The binder covered a surface of the target made of strands and their flanking loops, with exposed hydrophobic side chains bordered by polar and charged ones. The target was an Immunity MXAN-0049 protein domain-containing protein from Moraxella, possibly just one domain of it. Nothing was tested at the bench: all structures and effects on binding were model predictions.

Target: MPVKLFKEPDINYSNLPKENEIFFRITNGYLIINEKLYDVISQFNLGKTHFSQVHIYNIETKEQLSDVPYYFINIAEKRDYLDVDNSKGLGVSMYNPQWKQRFIGISEDDDIKLSHACLADDIDLWHEPILLKSLFFSDRLANALLDSGFTKEQLGLIRCIIQ

Starting binder: MPTIEELLARLPEDQRAFWAAIVENKLNGDDPFGAAIVIYPDPDDPDDDDPIVEITGEDGDSLYVEVEFPSAAEILRRLAAL

A model of the two together, with the target as the first chain:
């Protein structure tokens, strides 16, 4: 019996799934994805990353937003390939400027630099703890998603440069 | 007194991965949860027995989850006390 999650429909920029949404983020950057996205990603090398099927409800009406399955992702594969010093468009916390962690600000394609070491790794999906809420796809996973009909804009893809 | 791992093992299989992620995020996450537990027994619905709990992260976003199992409730109580 899958976990039941409840969302406020209008909590100031709520990430409620809409008919055409493929994913939304919940607290601390965890993702909930639709079945189409899950079907592609689950075919790849996820290491320790795992999914939990969830059902999503409107907290005010108690009605299910959709009877199709959604999947919560626990991203358990972490790496330290990001070269913060040579990357562009990363922000620092205004509240805690002493934190080493960054976040995506205004990065564009080729602004994000990764260590050459990532080429020896066969993981297809990982998080970089230095970059808050980050999700990295291997080239083959990103291309599989695009070939399945997702767009770069729907996925929010930013191409990285390997050094 | 059961451990968090024993409490997770008592959950149905399709609940276990989710609650394990909540535990892992609270204990070892880059953005550990600040926990604000809000129970939503609807006062206008006397048959609503399953509480909906708000779990608020450090980013200020909230997750609302129905707590259907006693072991999940106990996990939450222990995480809220940290």
């Amino acid at each position: 019996m899958p976990v039941k999650l409840f969302k406020e429909p209008d909590i100031n920029y709520s990430n409620l799934p809409k008919e055409n949404e493929i994913f939304f983020r919940i607290t601390n950057g965890y993702l909930i994805i639709n079945e189409k996205l899950y079907d592609v990603i689950s075919q790849f090398n996820l290491g320790k990353t795992h999914f939990s099927q969830v059902h999503i409800y409107n907290i005010e009406t108690k009605e299910q937003l959709s009877d199709v399955p959604y999947y919560f992702i626990n991203i358990a594969e972490k790496r330290d390939y990001l070269d913060v010093d040579n990357s562009k468009g990363l922000g620092v916390s205004m509240y805690n400027p002493q934190w080493k962690q960054r976040f995506i600000g205004i990065s564009e394609d080729d602004d994000i630099k990764l260590s050459h070491a990532c080429l020896a790794d066969d993981i297809d999906l990982w998080h970089e703890p230095i970059l808050l809420k980050s999700l990295f796809f291997s080239d083959r996973l990103a291309n599989a998603l695009l070939d399945s009909g997702f767009t770069k804009e729907q996925l929010g893809l930013i191409r990285c440069i390997i050094q | 007194m059961p451990t968090i791992e024993e409490l997770l093992a008592r959950l149905p299989e399709d609940q276990r991965a989710f609650w394990a992620a909540i535990v892992e995020n609270k204990l070892n996450g880059d953005d550990p949860f600040g926990a604000a537990i809000v129970i939503y027994p609807d006062p206008d619905d006397p048959d609503d027995d399953d509480p909906i709990v708000e779990i608020t992260g450090e980013d200020g976003d909230s997750l609302y989850v129905e707590v259907e199992f006693p072991s999940a409730a106990e996990i939450l109580r222990r995480l809220a006390a940290l």

Each variant was made from the working design, the best so far, and compared with it. All substitutions were in the binder.

## Variant 1: I55L, L63F

In the binder's second strand, I55 grazed target T27; in its third, L63 rested on target L5 and I26. Predicted affinity increased, and both substitutions were kept. The binder shifted, L55 met target L5, and F63 contacted target L5, K7, F24, I26, I32 and I56. The ring probably filled this largely hydrophobic pocket better, though L55 may have contributed.

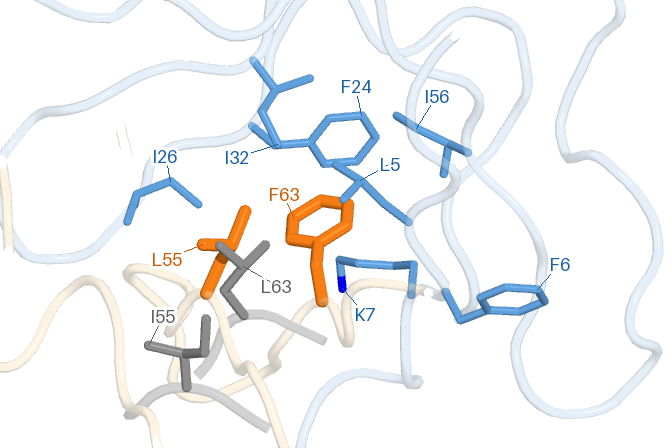
L63F and I55L near target L5, F24 and I26, with old side chains gray, new ones orange and target residues blue. In every panel, a dashed line is a polar contact in that particular model; the text follows the consensus of the predictions, so the two can differ.

## Variant 2: F18A, D30Y

Helix residue F18 lay against target V3, L5, V54 and F72, and loop residue D30 formed a salt bridge with target K78. The pair was computed to be strongly unfavorable. No reliable binding arrangement emerged. Losing the large hydrophobic ring was a plausible cause, as was losing the charge.

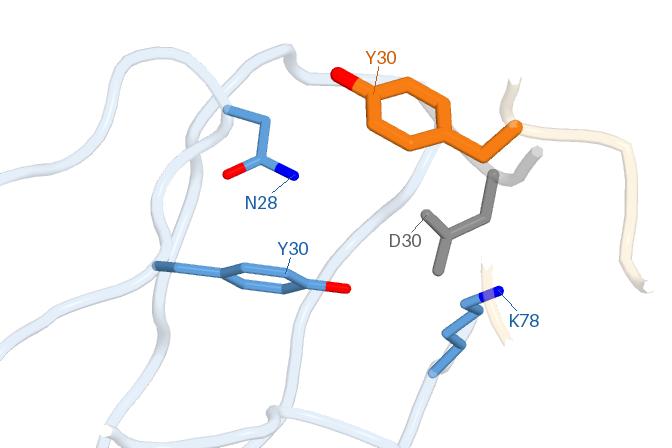
D30Y near target N28, Y30 and K78, overlaid on the earlier design's pose.

## Variant 3: E58W, F63W

Loop residue E58 paired its backbone with target R25 and its charge with target K133, while F63 occupied the pocket. Computed binding fell sharply, and the binder could not be placed with confidence. Tryptophan removed a charge at 58 and may have been too bulky at 63.

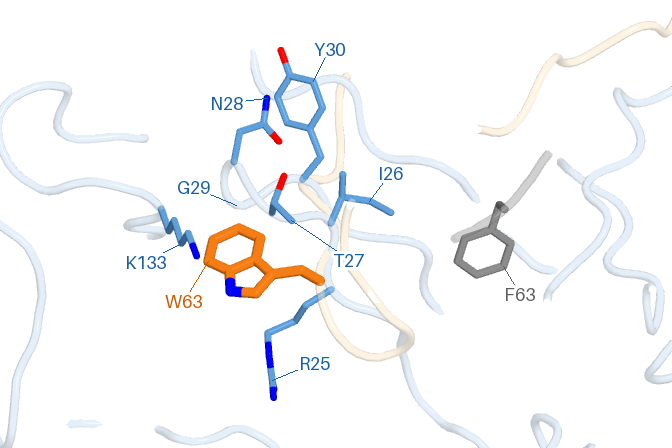
F63W with target R25, I26 and T27, overlaid on the earlier design's pose.

## Variant 4: A17P, D31E, D61S, S71A

A17 brushed target H50, F51 and S52, D31 touched target N28, and D61 bridged to target K7 beside target D10. S71 had no lasting contact. This variant scored higher and became the working design. P17 settled on target H50, E31 stayed on target N28, and A71 remained uninvolved. S61 hydrogen-bonded to target K7 and touched target E8 and D10, where a neutral residue perhaps eased repulsion. No single substitution could be credited.

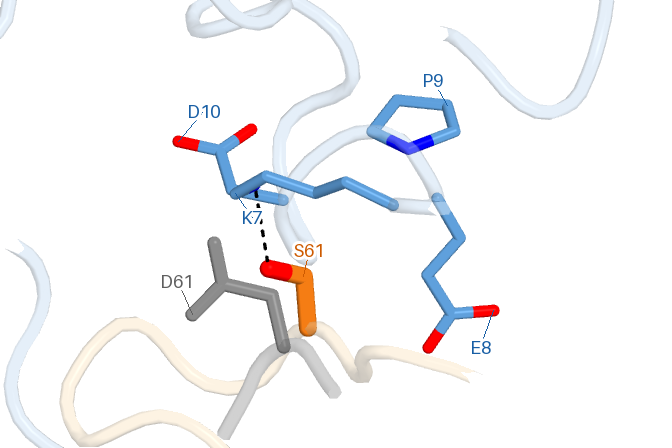
D61S beside target K7, E8, P9 and D10.

## Variant 5: P17E, F63Y, Y64K, E68D

P17 touched target H50, F63 sat in the pocket, Y64 paired with the backbone of target F6 and touched target I59, and E68 skimmed target P2. The set was predicted to be very harmful. E17 and K64 preserved those contacts and D68 made none, but Y63 lost target F24, I26 and I32. Its hydroxyl may have suited the nonpolar pocket poorly.

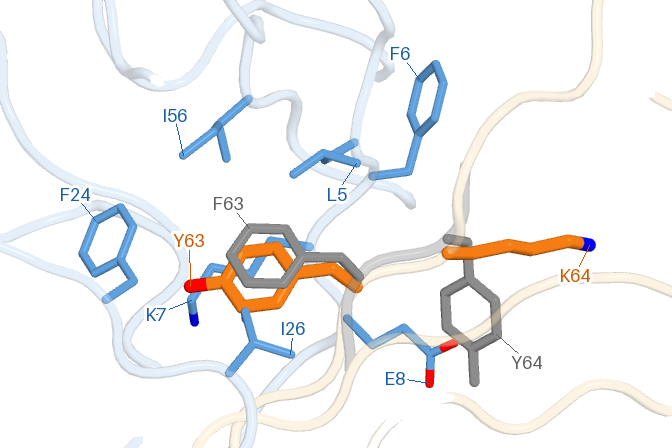
F63Y and Y64K near target L5, F6, K7 and E8.

## Variant 6: L55I, F63H

L55 and F63 both leaned on target I26, with F63 also reaching the rest of the pocket. The variant scored far below the working design. I55 held its contact, whereas H63 retained only target K7 and F24, suggesting that a smaller, polar ring filled the site badly.

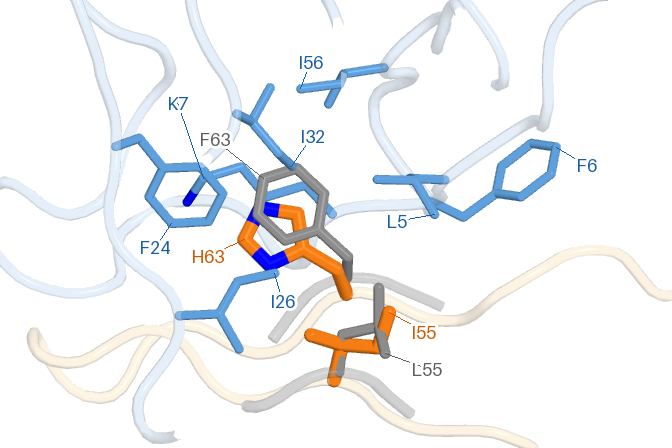
F63H and L55I among target L5, F24, I26 and I32.

## Variant 7: Q15Y, G57I

Helix residue Q15 hydrogen-bonded to the backbone of target M1 and touched target V3; G57 lay just within reach of target R25, I26 and T27. Predicted affinity decreased. Y15 kept both interactions and I57 made only glancing contacts, but binder D14 and F18 lost some of theirs. The added bulk may have displaced the helix.

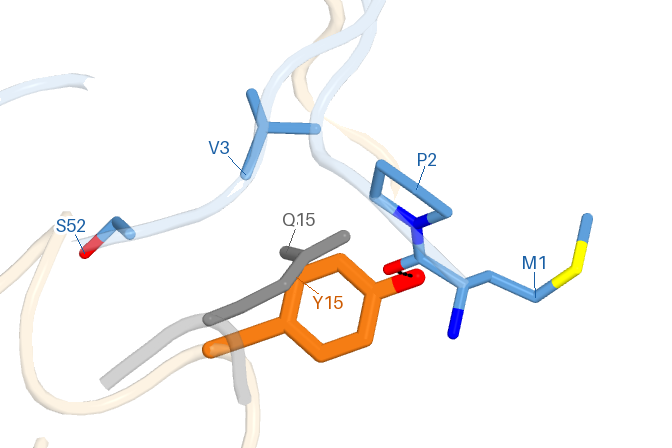
Q15Y beside target M1, P2, V3 and S52.

## Variant 8: D14V, G34S

D14 hydrogen-bonded to the backbone of target M1 and, through its own backbone, to target S52. G34 hardly reached target N28. Computed binding went down. S34 gained nothing, while V14 touched target M1 and P2 without either hydrogen bond, hinting that this position needed a polar group.

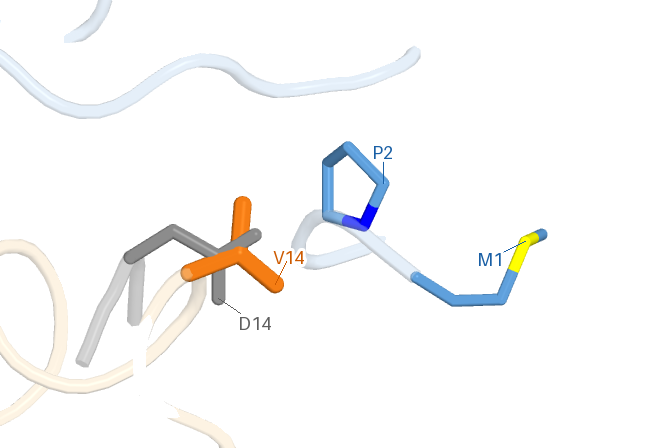
D14V next to target M1 and P2.

## Variant 9: P17S, N25R, E31F, E58A

P17 contacted target H50, N25 grazed target N28 and Y30, and E31 touched target N28. E58 held target R25 and K133. Together the substitutions were computed to be highly unfavorable. The binder moved, with S17 on target S52 and both R25 and F31 on target Y30. A58 lost the salt bridge and its backbone pairing with target R25, which the new packing apparently could not offset.

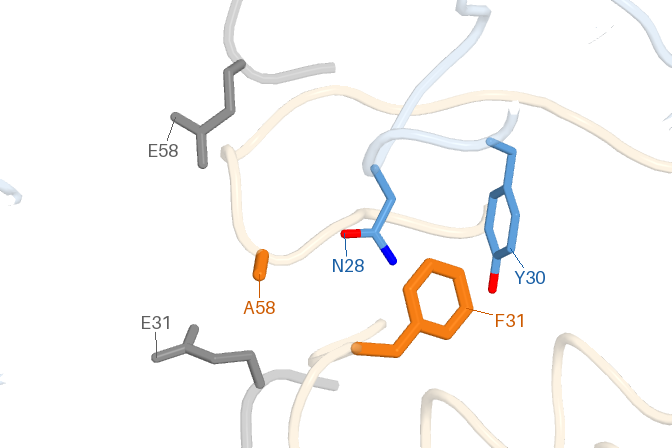
E58A and E31F with target N28 and Y30, the old binder overlaid on the new pose.

## Variant 10: D14T, E31D

D14 made its hydrogen bonds to target M1 and S52, and E31 rested on target N28. The pair was predicted to be helpful and was carried forward. T14 kept both bonds, and the restored D31 still touched target N28. Binder Q15 gained a bond to target P2, and P17 reached target F51 and N74. Threonine, shaped like valine but bearing a hydroxyl, may have seated the helix better, though its effect was not isolated.

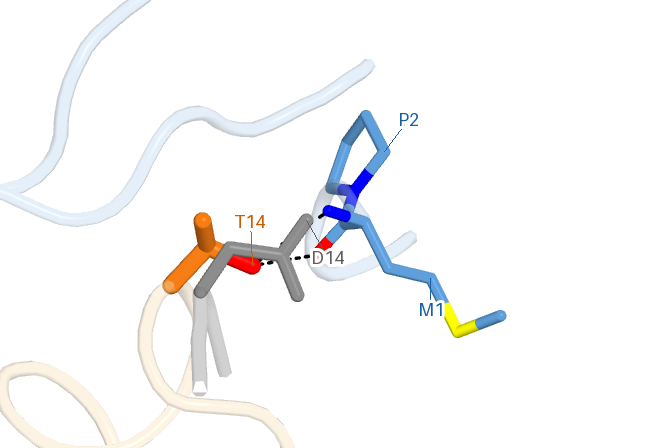
D14T next to target M1 and P2.

## Variant 11: Q15F, D59Q

Q15 now bonded to the backbones of target M1 and P2, and loop residue D59 formed a salt bridge with target K7. Predicted affinity dropped steeply. F15 packed against target M1, P2 and V3 without hydrogen bonds, Q59 lost the bridge, and binder T14 lost both its bonds. Packing seemed a poor replacement for these polar links.

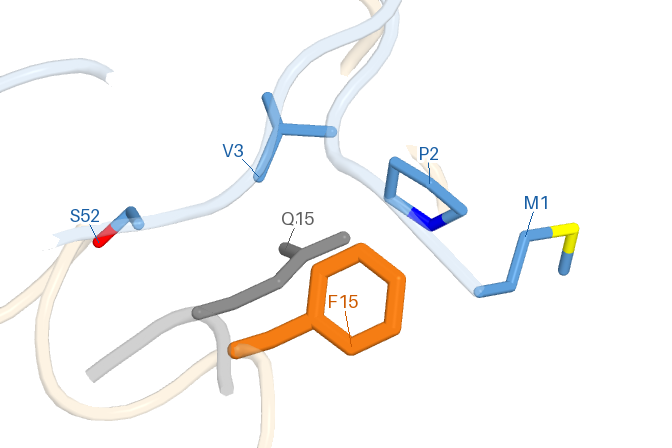
Q15F beside target M1, P2, V3 and S52.

## Variant 12: R16S, S61H

R16 scarcely touched target S52, while S61 bonded to target K7 alongside target E8 and D10. This variant scored well below the working design and yielded no trustworthy complex. Histidine may have crowded that target loop, or serine may have weakened the binder's helix.

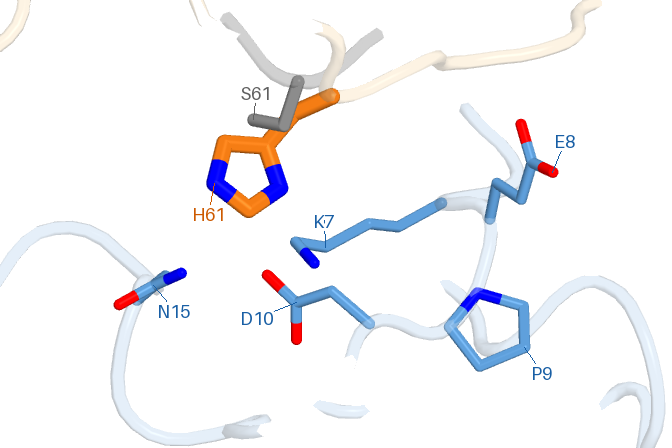
S61H near target K7, E8 and D10.

## Variant 13: Q15Y, A21Q, P32S, T56S

Q15 held the target's N terminus, and A21 nestled against target Y30, F72 and N74. P32 touched target W99 and L132, and T56 paired with target T27. Computed binding went down greatly. Y15 lost the bond to target P2, Q21 left target Y30, S32 moved toward target H127, and S56 kept only its backbone bond. Larger residues at 15 and 21 possibly unseated the helix.

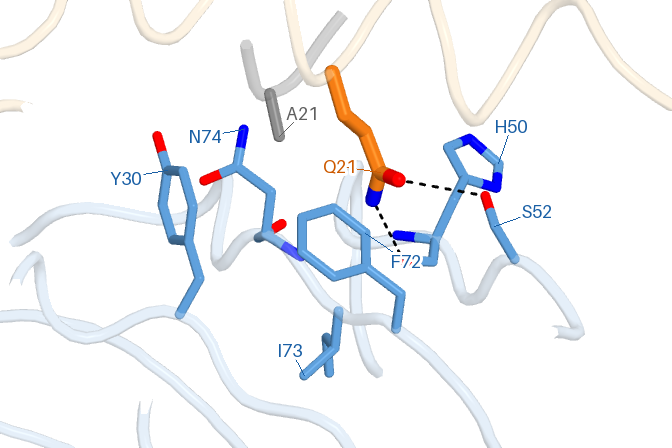
A21Q among target Y30, H50, F72 and N74.

## Variant 14: F33P, A36P

In the binder's loop, F33 touched target W99 and A36 touched target N28. The two prolines were predicted to be harmful. Both contacts survived and P36 added target T27, but binder D30 and P32 lost target H127 and W99, respectively. Stiffening may have distorted the loop.

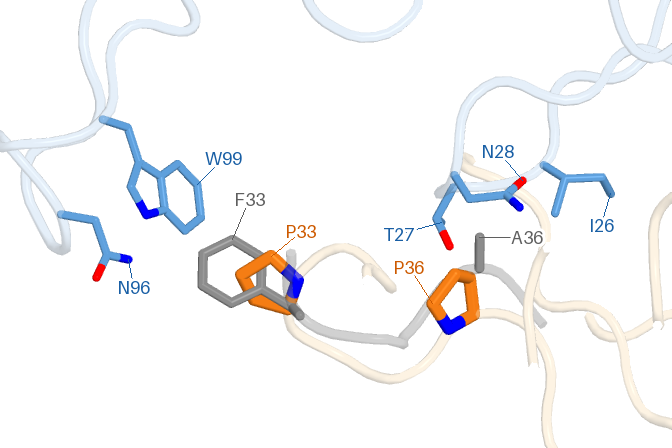
A36P and F33P near target T27, N28 and W99.

## Variant 15: E58D, F63Y

E58 formed salt bridges with target R25 and K133, and F63 filled the pocket. Predicted affinity decreased. The shorter D58 bridged only to target K133, and Y63 lost target I32 and I56. Either loss could have been responsible.

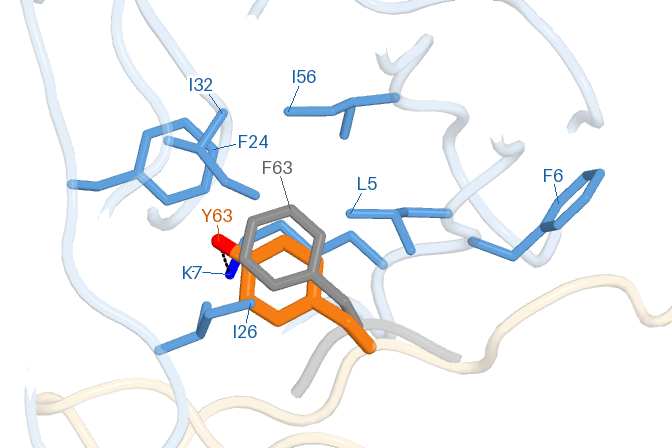
F63Y among target L5, F24, I26, I32 and I56.

## Variant 16: A21F, E66W

A21 sat against target Y30, F72 and N74, while E66 paired with the backbone of target K4 and touched target F6. The result was computed to be very unfavorable. Both new rings kept the old packing partners, but F21 lost a backbone bond to target Y30, and binder P17 left target H50 and F51. Bulk at 21 may again have pushed the helix away.

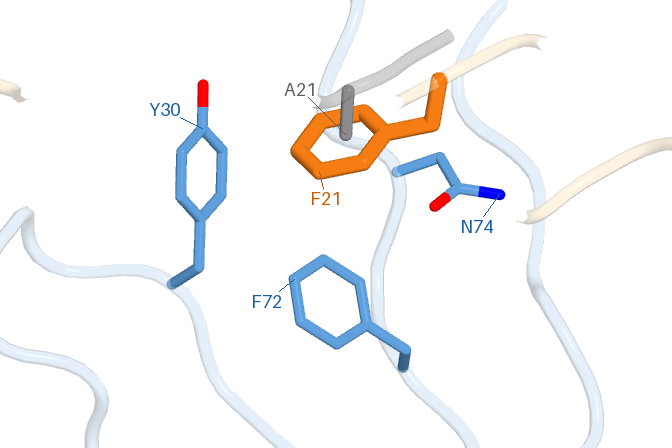
A21F against target Y30, F72 and N74.

## Variant 17: A36G, F63L

A36 touched target N28, and F63 spanned the pocket. The variant scored below the working design. The binder shifted, G36 made no steady contact, and L63 packed only against target L5 and I26, consistent with leucine underfilling the site.

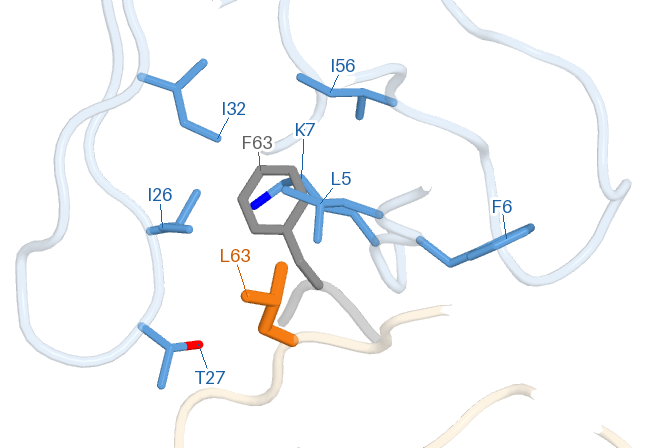
F63L near target L5, I26, I32 and I56.

## What the predictions favored

Variant 10 was the best overall. It carried D14T, A17P, I55L, D61S, L63F and S71A, and scored far above the start, with a confidently predicted interface.

Final binder: MPTIEELLARLPETQRPFWAAIVENKLNGDDPFGAAIVIYPDPDDPDDDDPIVELTGEDGSSFYVEVEFPAAAEILRRLAAL

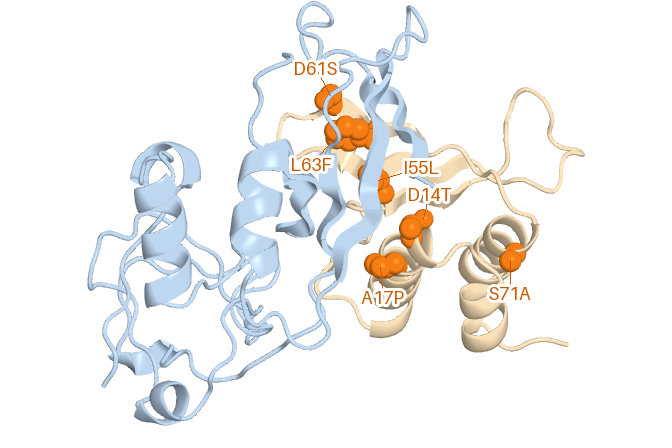
The final complex, with the target pale blue, the binder pale orange and side chains differing from the start as orange spheres.

Because substitutions always came in groups, each preference remained an inference. The predictions favored two hydrophobic anchors: binder F63 in the pocket around target L5, F24, I26, I32 and I56, and binder F18 against target V3, L5 and F72. Backbone pairing through binder residues 56, 58, 62, 64 and 66 held the strands and adjoining loops to the target.

Around these anchors, they favored hydrogen-bonding T14 and Q15 at the target's N terminus, compact P17 and A21 on the helix, small polar S61, and acidic E58 and D59 facing target R25, K133 and K7. They argued against smaller, larger or more polar residues at 63, extra bulk at 15, 21 or 61, additional prolines at 33 and 36, and removing the charges at 58 and 59.